The target was phosphopantetheine adenylyltransferase, an enzyme of coenzyme A biosynthesis, from a bacterium of the Terrabacteria group. Its site combined a largely hydrophobic helical face with neighboring strands, loops and several arginines. All structures and effects on binding described here were computed, and none was measured.

Target sequence: MVSVAVFAGTFDPFTVGHLDIVRRASTHFETLYVSVCPNPGKQLPRFSLEQRLELIRDAVRGIDNVRVAHFEGLLVEHCRLVGADCIVRGIRSGQDVEYERMLESVNKKLDSKIETIFLLSKPEYCHISSSLVRQLMDINIGIEDLVPNAENGIFKRMND

Starting design, a 63-residue minibinder: EIEVEIEELDDDGETKRITVRDGDIEVYVTFPGRPDEDDDDFWELVNQLIQYLKALLKRLKKQ

Predicted complex (target, then binder):
């Protein structure tokens, strides 16, 4: 069975939907990396890399086999560096499937030994995205139900 | 110098193309568009496609 996996994303910020995927995926691997990747379509992310890493570390603190990392460049190269032979991705909608199929095809061409698995978001999380969180923050609507430990000191200080 | 271009192939935004070029050599990929370009999943795909094209271009320059 596959022993190490990577769940990668920009996580700007990490959401309860992401945490649900992490919790479910972590039961199937000896180690699950939650790996922050760059966001090339934006000049400035809402949260710095260090802020995103800190939020994730706090959110996954109770899950013993989860590690937090970051990378630049190709996801499959990151997988090789951490010893992962599996990529985990979440699917919120049918449109996600189309994009995820294309990413899987590219990754397979780059390294045929790395397998991608998909977890469907639970119905209660399908509407939750990092962009929704950022939009609500911009108009000062509370987001505590969308971000893990949002009332915690870490996130509250970043949001101040 | 490596140039990256993202362009719409139709008026409806249903199909996009990423082109990566270095001098006279270029590689490209087409992929489905998305109405909300603030979507993190869309930009994560775009980034990985750009990285893939850069890797492919590097191999082609080596002949």
């Amino acid at each position: 069975m596959v022993s190490v996996a990577v769940f990668a994303g920009t996580f700007d910020p990490f959401t309860v939907g992401h945490l649900d995927i992490v919790r479910r995926a972590s039961t199937h691997f000896e180690t699950l990396y939650v790996s922050v990747c760059p966001n090339p379509g934006k000049q400035l992310p809402r949260f710095s890399l260090e802020q995103r890493l800190e939020l994730i570390r706090d959110a996954v603190r109770g899950i013993d086999n989860v590690r937090v990392a970051h990378f630049e460049g190709l996801l499959v190269e990151h997988c090789r560096l951490v010893g992962a032979d599996c990529i985990v991705r979440g699917i919120r909608s049918g449109q996600d499937v189309e994009y995820e199929r294309m990413l899987e095809s590219v990754n397979k061409k780059l390294d045929s030994k790395i397998e991608t698995i998909f977890l469907l978001s639970k119905p209660e999380y399908c509407h939750i995205s990092s962009s929704l969180v950022r939009q609500l923050m911009d108009i000062n609507i509370g987001i505590e139900d969308l971000v893990p430990n949002a009332e915690n000191g870490i996130f509250k200080r970043m949001n101040d | 110098e490596i140039e990256v271009e993202i362009e719409e192939l139709d008026d409806d935004g249903e199909t996009k193309r990423i082109t990566v070029r270095d001098g006279d050599i270029e590689v490209y990929v087409t992929f489905p568009g998305r109405p909300d370009e603030d979507d993190d999943d869309f930009w994560e795909l775009v980034n990985q496609l750009i990285q893939y094209l850069k890797a492919l271009l590097k191999r082609l320059k080596k002949q």

The binder's helix ran along the target's Y99, M102, L103, V106 and L110, and also reached G9, T10, P40 and the loop at G73 and L74. The binder's third strand lay against target E98, Y99 and M102, while its acidic residues paired with target K42, R89, R92 and R134. Each step made one or two swaps in the binder and was compared with the best design so far.

The first step was W43Q, replacing a tryptophan in the binder's helix that rested on target G41. Predicted binding was essentially unchanged, and the starting design was kept. The glutamine lay against target P40 instead. Elsewhere, binder D40 gained a hydrogen bond to target S130, while binder R34 and E44 lost hydrogen bonds to target Y99 and T10, respectively. The large ring was apparently dispensable beside this loop.

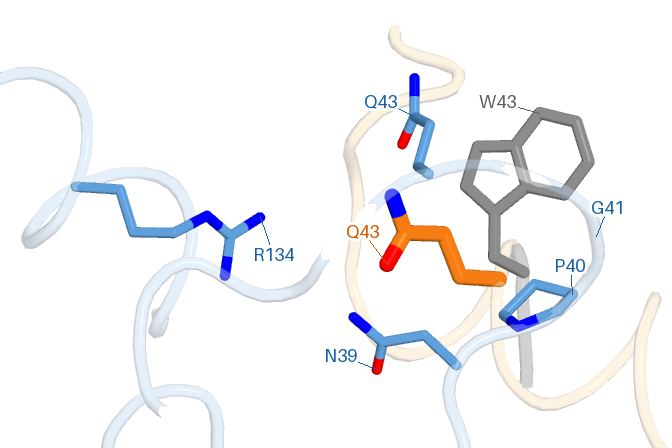
W43Q beside target N39, P40, G41 and Q43, with the old side chain in gray, the new one in orange and target residues in blue. In every panel, a dashed line is a polar contact in that particular model; the description keeps to bonds found in a majority of the models.

Step 2 combined W43Q with L45F. The tryptophan touched target G41, and the leucine, also in the helix, sat against target Y99, M102 and L103. The modelled interface improved, and both swaps were carried forward. The new glutamine again met target P40, and the phenylalanine kept the leucine's partners. Since W43Q alone had made little difference, L45F was the likely source of the gain. A broad, flat ring may cover this hydrophobic patch more fully than leucine does.

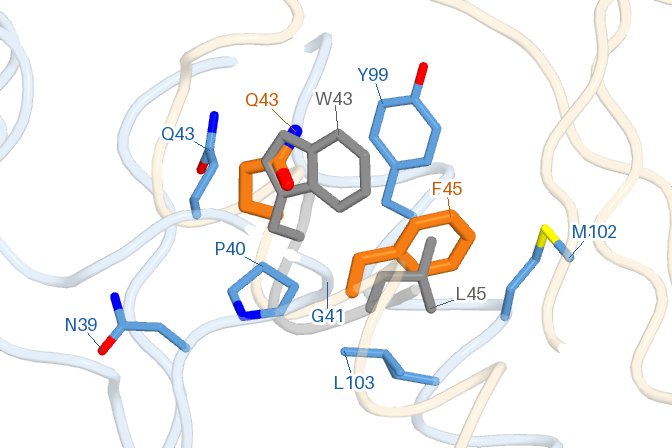
L45F and W43Q, with target Y99, M102, L103 and the loop around P40.

In step 3, F45M exchanged the ring lying on target Y99, M102 and L103 for a flexible, unbranched side chain. The swap was computed to be unfavorable and was dropped. Methionine held on to Y99 alone, and binder P32 lost its backbone hydrogen bond to that same target residue. Hydrophobicity by itself seemed insufficient here, since the slimmer side chain did not span the patch.

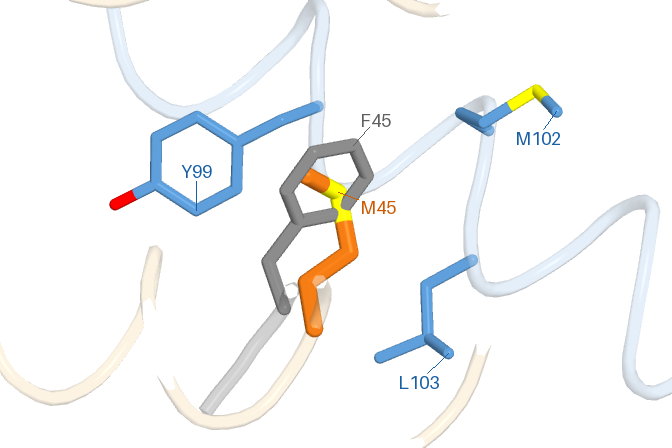
F45M with target Y99, M102 and L103.

Step 4 introduced L49W, one helical turn further on, where the leucine only grazed target V106. Predicted binding was reduced, so the leucine stayed. Tryptophan did pack against target M102 and V106, but binder E44 lost its packing and hydrogen bonds with target T10. The bulky ring may have nudged the helix out of position, gaining contact locally at a cost elsewhere.

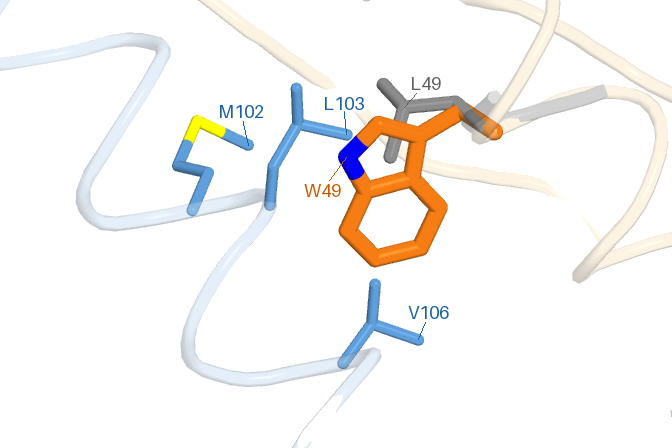
L49W with target M102, L103 and V106.

Step 5 paired Y52L with A55V toward the far end of the binder's helix. The tyrosine lay across target V106 and L110, and the alanine made slight contact with target L74. The modelled interface deteriorated sharply, and neither swap was kept. Leucine only brushed target L74, V106 and L110, valine came no more firmly onto L74, and binder E44 again parted from target T10. Losing the tyrosine's reach was a plausible cause, although the two swaps were not tested separately.

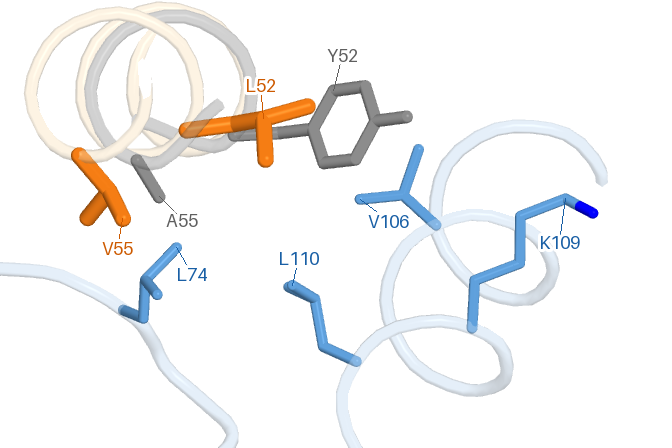
Y52L and A55V with target L74, V106, K109 and L110.

Step 6 made P32W and Y52I. The proline, in the binder's third strand, sat against target E98 and Y99 and hydrogen-bonded to Y99 through its backbone; the tyrosine covered target V106 and L110. Together the swaps were computed to be strongly unfavorable, and they were discarded. The binder could no longer be placed on the target with confidence, so there were no reliable new contacts to interpret. Disturbing both ends of the hydrophobic face at once may have left too little to fix its position.

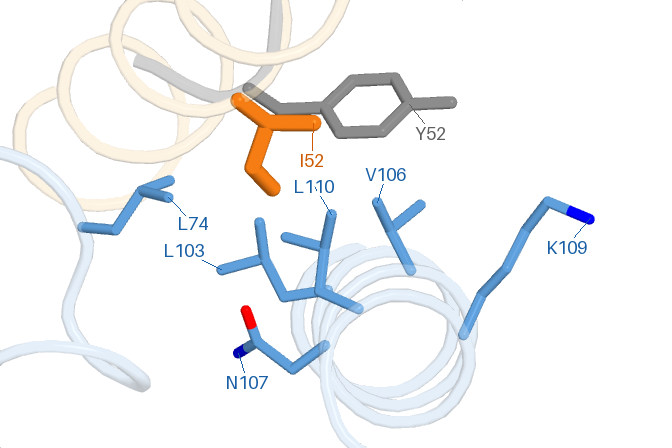
Y52I with nearby target residues, including L74, V106 and L110.

L49A, in step 7, shortened the helix leucine that lightly touched target V106. Predicted binding was greatly reduced, and the swap was rejected. Alanine made no lasting contact with the target, and binder Q51 came away from target L74. The leucine's modest direct contact hardly accounted for so large an effect. It may also have supported neighboring side chains or the binder's own fold. With tryptophan also unfavorable, a medium-sized hydrophobic residue seemed to fit best.

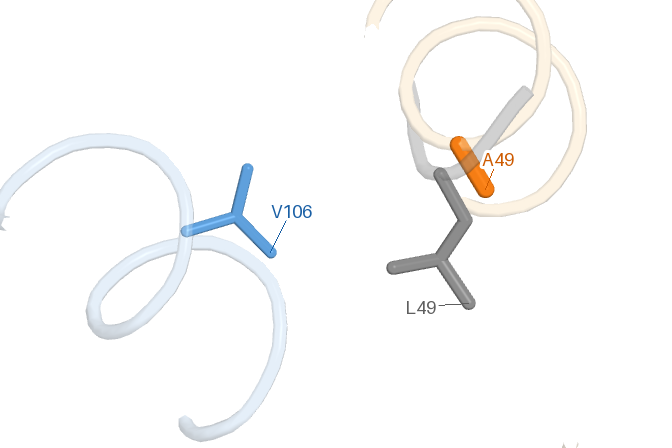
L49A with target V106.

Step 8 brought in D38Q and E44N. The aspartate, in the loop before the binder's helix, skimmed target Q43 and R134. The glutamate lay against target G9 and T10, hydrogen-bonded to T10 and formed a salt bridge with target R89. Predicted binding was about the same, and the best design so far stood. Glutamine barely reached target S131 and R134, and asparagine made only faint contact with target C37, R89 and L103. Binder D41 picked up a salt bridge to R89, perhaps compensating. The glutamate's polar contacts appeared less necessary than they looked, possibly because such bonds must repay the cost of stripping water from a charged group.

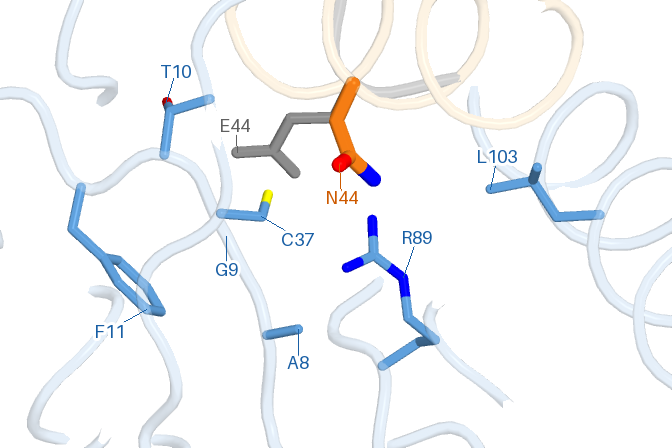
E44N with target A8, G9, T10, C37, R89 and their neighbors.

In step 9, F45Y and A55S each added a hydroxyl to the binder's helix. The phenylalanine sat on target Y99, M102 and L103, and the alanine just touched target L74. The modelled interface deteriorated substantially, and both swaps were abandoned. Tyrosine kept the same partners, and serine lightly met target L74 and L110. However, binder P32 lost its backbone bond to target Y99, and binder E44 lost contacts with target G9 and the T10 backbone. Placing polar groups against hydrophobic surface could explain the result, with either swap or both responsible.

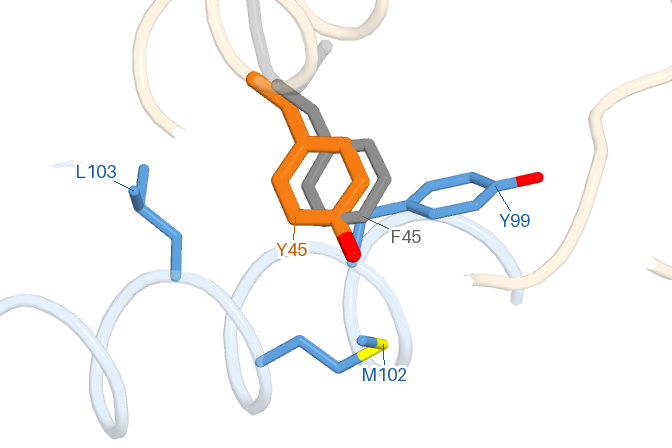
F45Y with target Y99, M102 and L103.

Step 10 was F42W, which enlarged a ring near the start of the binder's helix that rested against target Y99. This was computed to be unfavorable and was not retained. Tryptophan still packed on Y99 but found no further partner. Binder P32 lost its backbone bond to Y99, and binder R34 came close to the similarly charged target R92. The double ring may have been too wide for the space beside Y99.

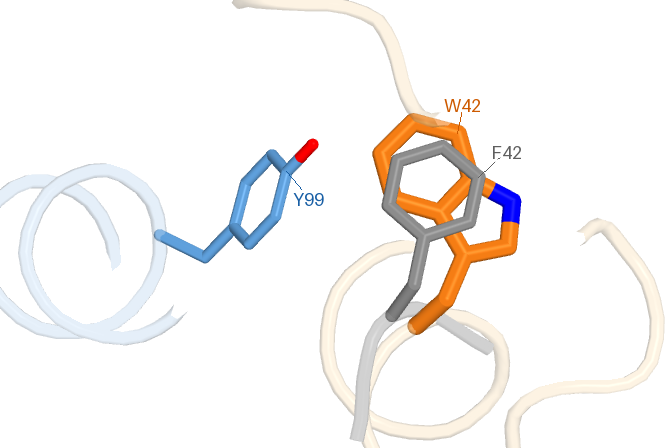
F42W with target Y99.

Step 11 removed two aromatic rings through F31M and F42G. The first, on the binder's third strand, contacted target M102, and the second contacted target Y99. Predicted binding was reduced by a wide margin, and both phenylalanines remained. Methionine still met M102, now joined by binder V29, whereas glycine had no stable contact with the target. Glycine both removes the packing surface and tends to destabilize helices, making it the likelier cause, though this step could not separate the two.

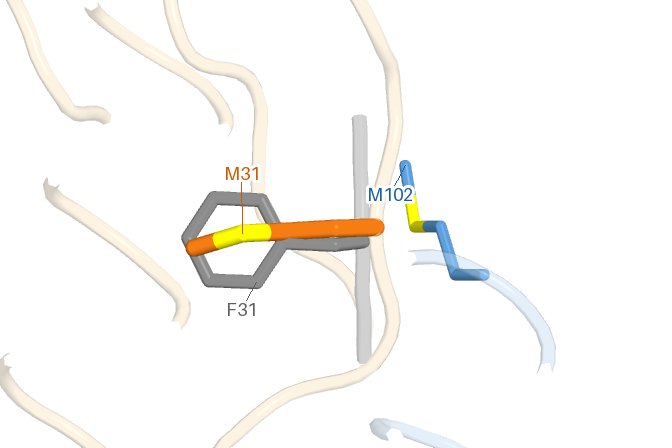
F31M with target M102.

Step 12, F42Y, added a hydroxyl to the binder ring that lay on target Y99. Predicted binding was improved, and this became the best design so far. Tyrosine kept the contact with Y99, binder Q48 now packed against target L75, and binder D41 moved away from the like charge of target D96. No hydrogen bond from the new hydroxyl to the target appeared, so the contacts did not fully explain the gain. As with tryptophan, the P32 backbone bond was lost and binder R34 approached target R92, which suggests that neither change decided the earlier result. Binder G33 also lost its backbone bond to Y99. The position seemed to prefer a single ring, with a polar tip welcome.

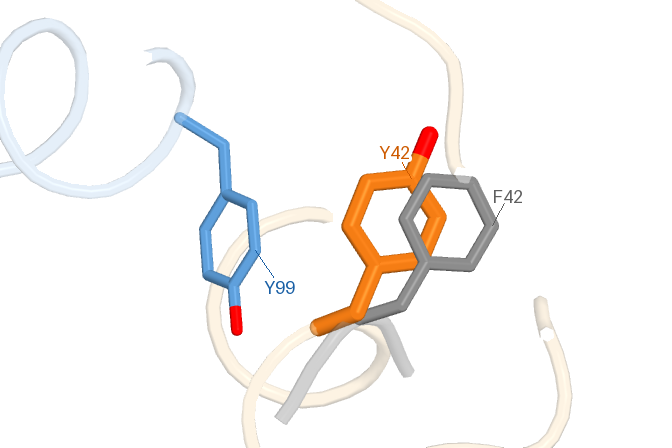
F42Y with target Y99.

Step 13 applied Q43M to the binder glutamine lying against target P40. It left predicted binding effectively unchanged, and the glutamine was kept. Methionine rested on P40 in the same way, with no contacts altered elsewhere. Tryptophan, glutamine and methionine had all behaved similarly, suggesting a tolerant position at the interface's edge.

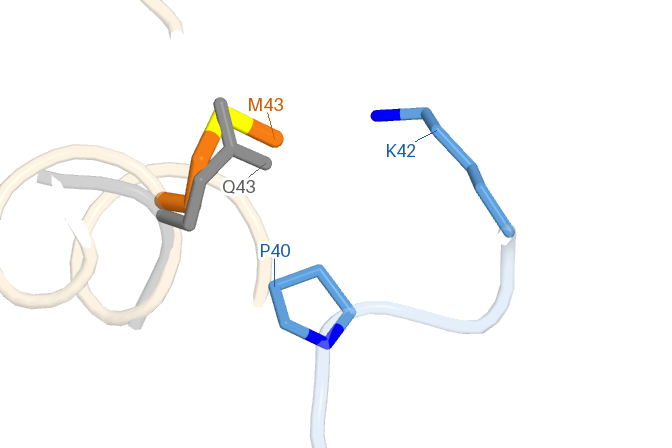
Binder Q43M with target P40 and K42.

Step 14 joined P32I to F45M. The proline contacted target E98 and Y99, and the phenylalanine covered target Y99, M102 and L103. The pair was computed to be highly unfavorable and was set aside. Isoleucine scarcely touched Y99, methionine reached Y99 and M102 but missed L103, and binder Q48 lost its packing on target L75. F45M alone had been unfavorable in an earlier design. The larger loss here suggested an added cost from replacing the proline, whose compact ring may help shape the strand's end against the target helix.

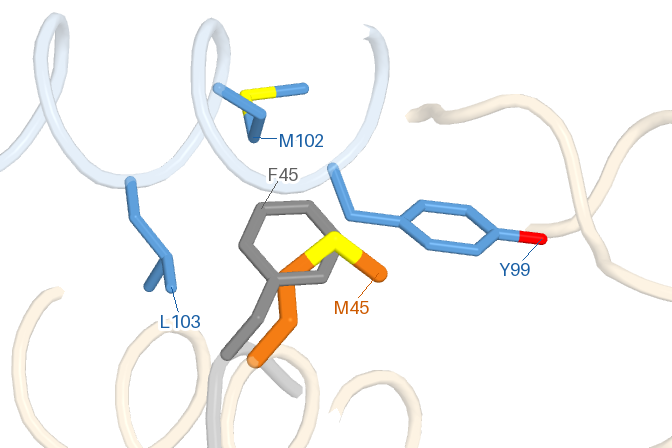
F45M with target Y99, M102 and L103.

Step 15 replaced two charged residues through R34N and E44M. The arginine, in the binder's loop, lay on target Y99 and formed a salt bridge with target D96, but also sat near the positive target R92. The glutamate now contacted target G9 and C37 and paired with target R89. The modelled interface improved, and both swaps were adopted. Asparagine only lightly touched target Q95 and Y99, while methionine settled against target A8, C37 and L75. Binder D36, D39 and the backbone of D38 gained hydrogen bonds to target S131, Y99 and R134, respectively. Methionine probably suited that nonpolar recess, and removing the arginine may have eased repulsion and let the loop resettle. Neither swap was tried alone, so the credit belonged to the pair.

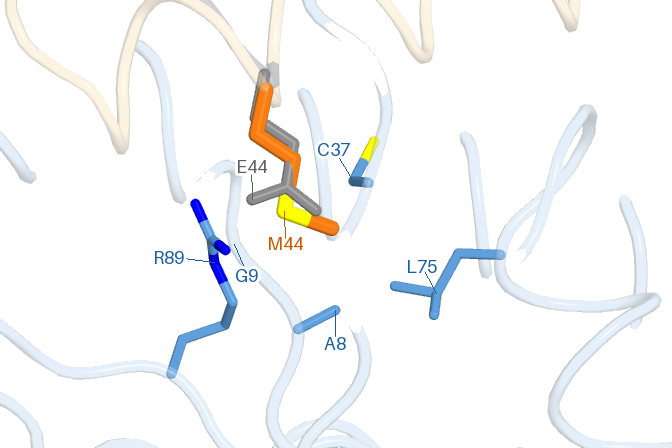
E44M with target A8, G9, C37, L75 and R89.

Step 16 made P35L and D40S. The loop proline rested on target Q95. The aspartate, at the start of the binder's helix, packed and hydrogen-bonded with target S130 and formed a salt bridge with target R134. Predicted binding was little changed, and the swaps were not carried forward. Leucine made only slight contact with Q95, while serine hydrogen-bonded to target T10, S130, R134 and the backbone of D12. Binder D41 gained a hydrogen bond to target H18, but binder D39 and D41 lost contacts with target Y99. The new bonds seem to have roughly offset the lost salt bridge and packing.

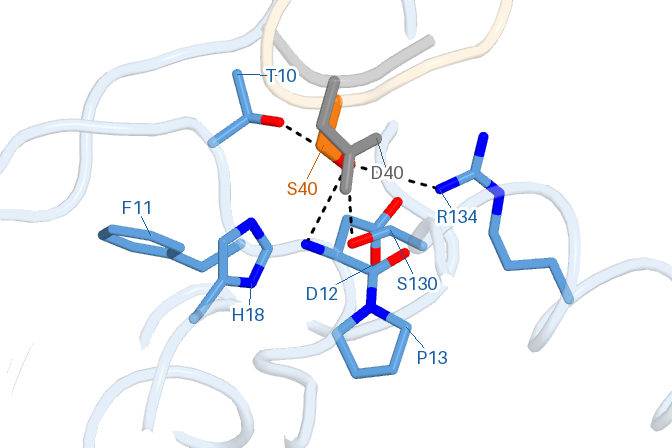
D40S with target T10, D12, H18, S130, R134 and their neighbors.

The best design overall came from step 15 and carried R34N, F42Y, W43Q, E44M and L45F. Its predicted binding was greatly improved over the start, and its interface was modelled with confidence.

Final design: EIEVEIEELDDDGETKRITVRDGDIEVYVTFPGNPDEDDDDYQMFVNQLIQYLKALLKRLKKQ

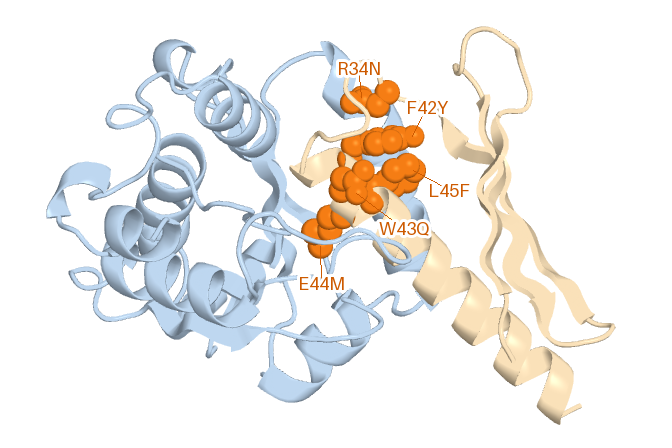
The final complex, with the target in pale blue, the binder in pale orange and the side chains that differ from the start as orange spheres.

The predictions favored a binder that covered the target's hydrophobic helical face with side chains of well-matched size. That meant phenylalanine at binder position 45 against target Y99, M102 and L103, tyrosine at 42 against Y99, and leucine at 49 near M102 and V106. Keeping binder Y52 over target V106 and L110, and binder F31 and P32 against the same helix, was also favored, although that evidence came only from paired swaps. Methionine at 44, facing target A8, C37 and L75, was favored together with asparagine at 34.

Around this core, the final model had binder Q48 bonded to the backbone of target G73 and L75, and binder aspartates 39 to 41 paired with target R92 and R134. Binder position 43 accepted varied side chains. The predictions argued against tryptophan at 42 or 49, methionine at 45 and alanine at 49, and less directly against glycine at 42 and hydroxyls at 45 and 55. Extra hydrogen bonds or salt bridges were not in themselves a reliable sign of better predicted binding.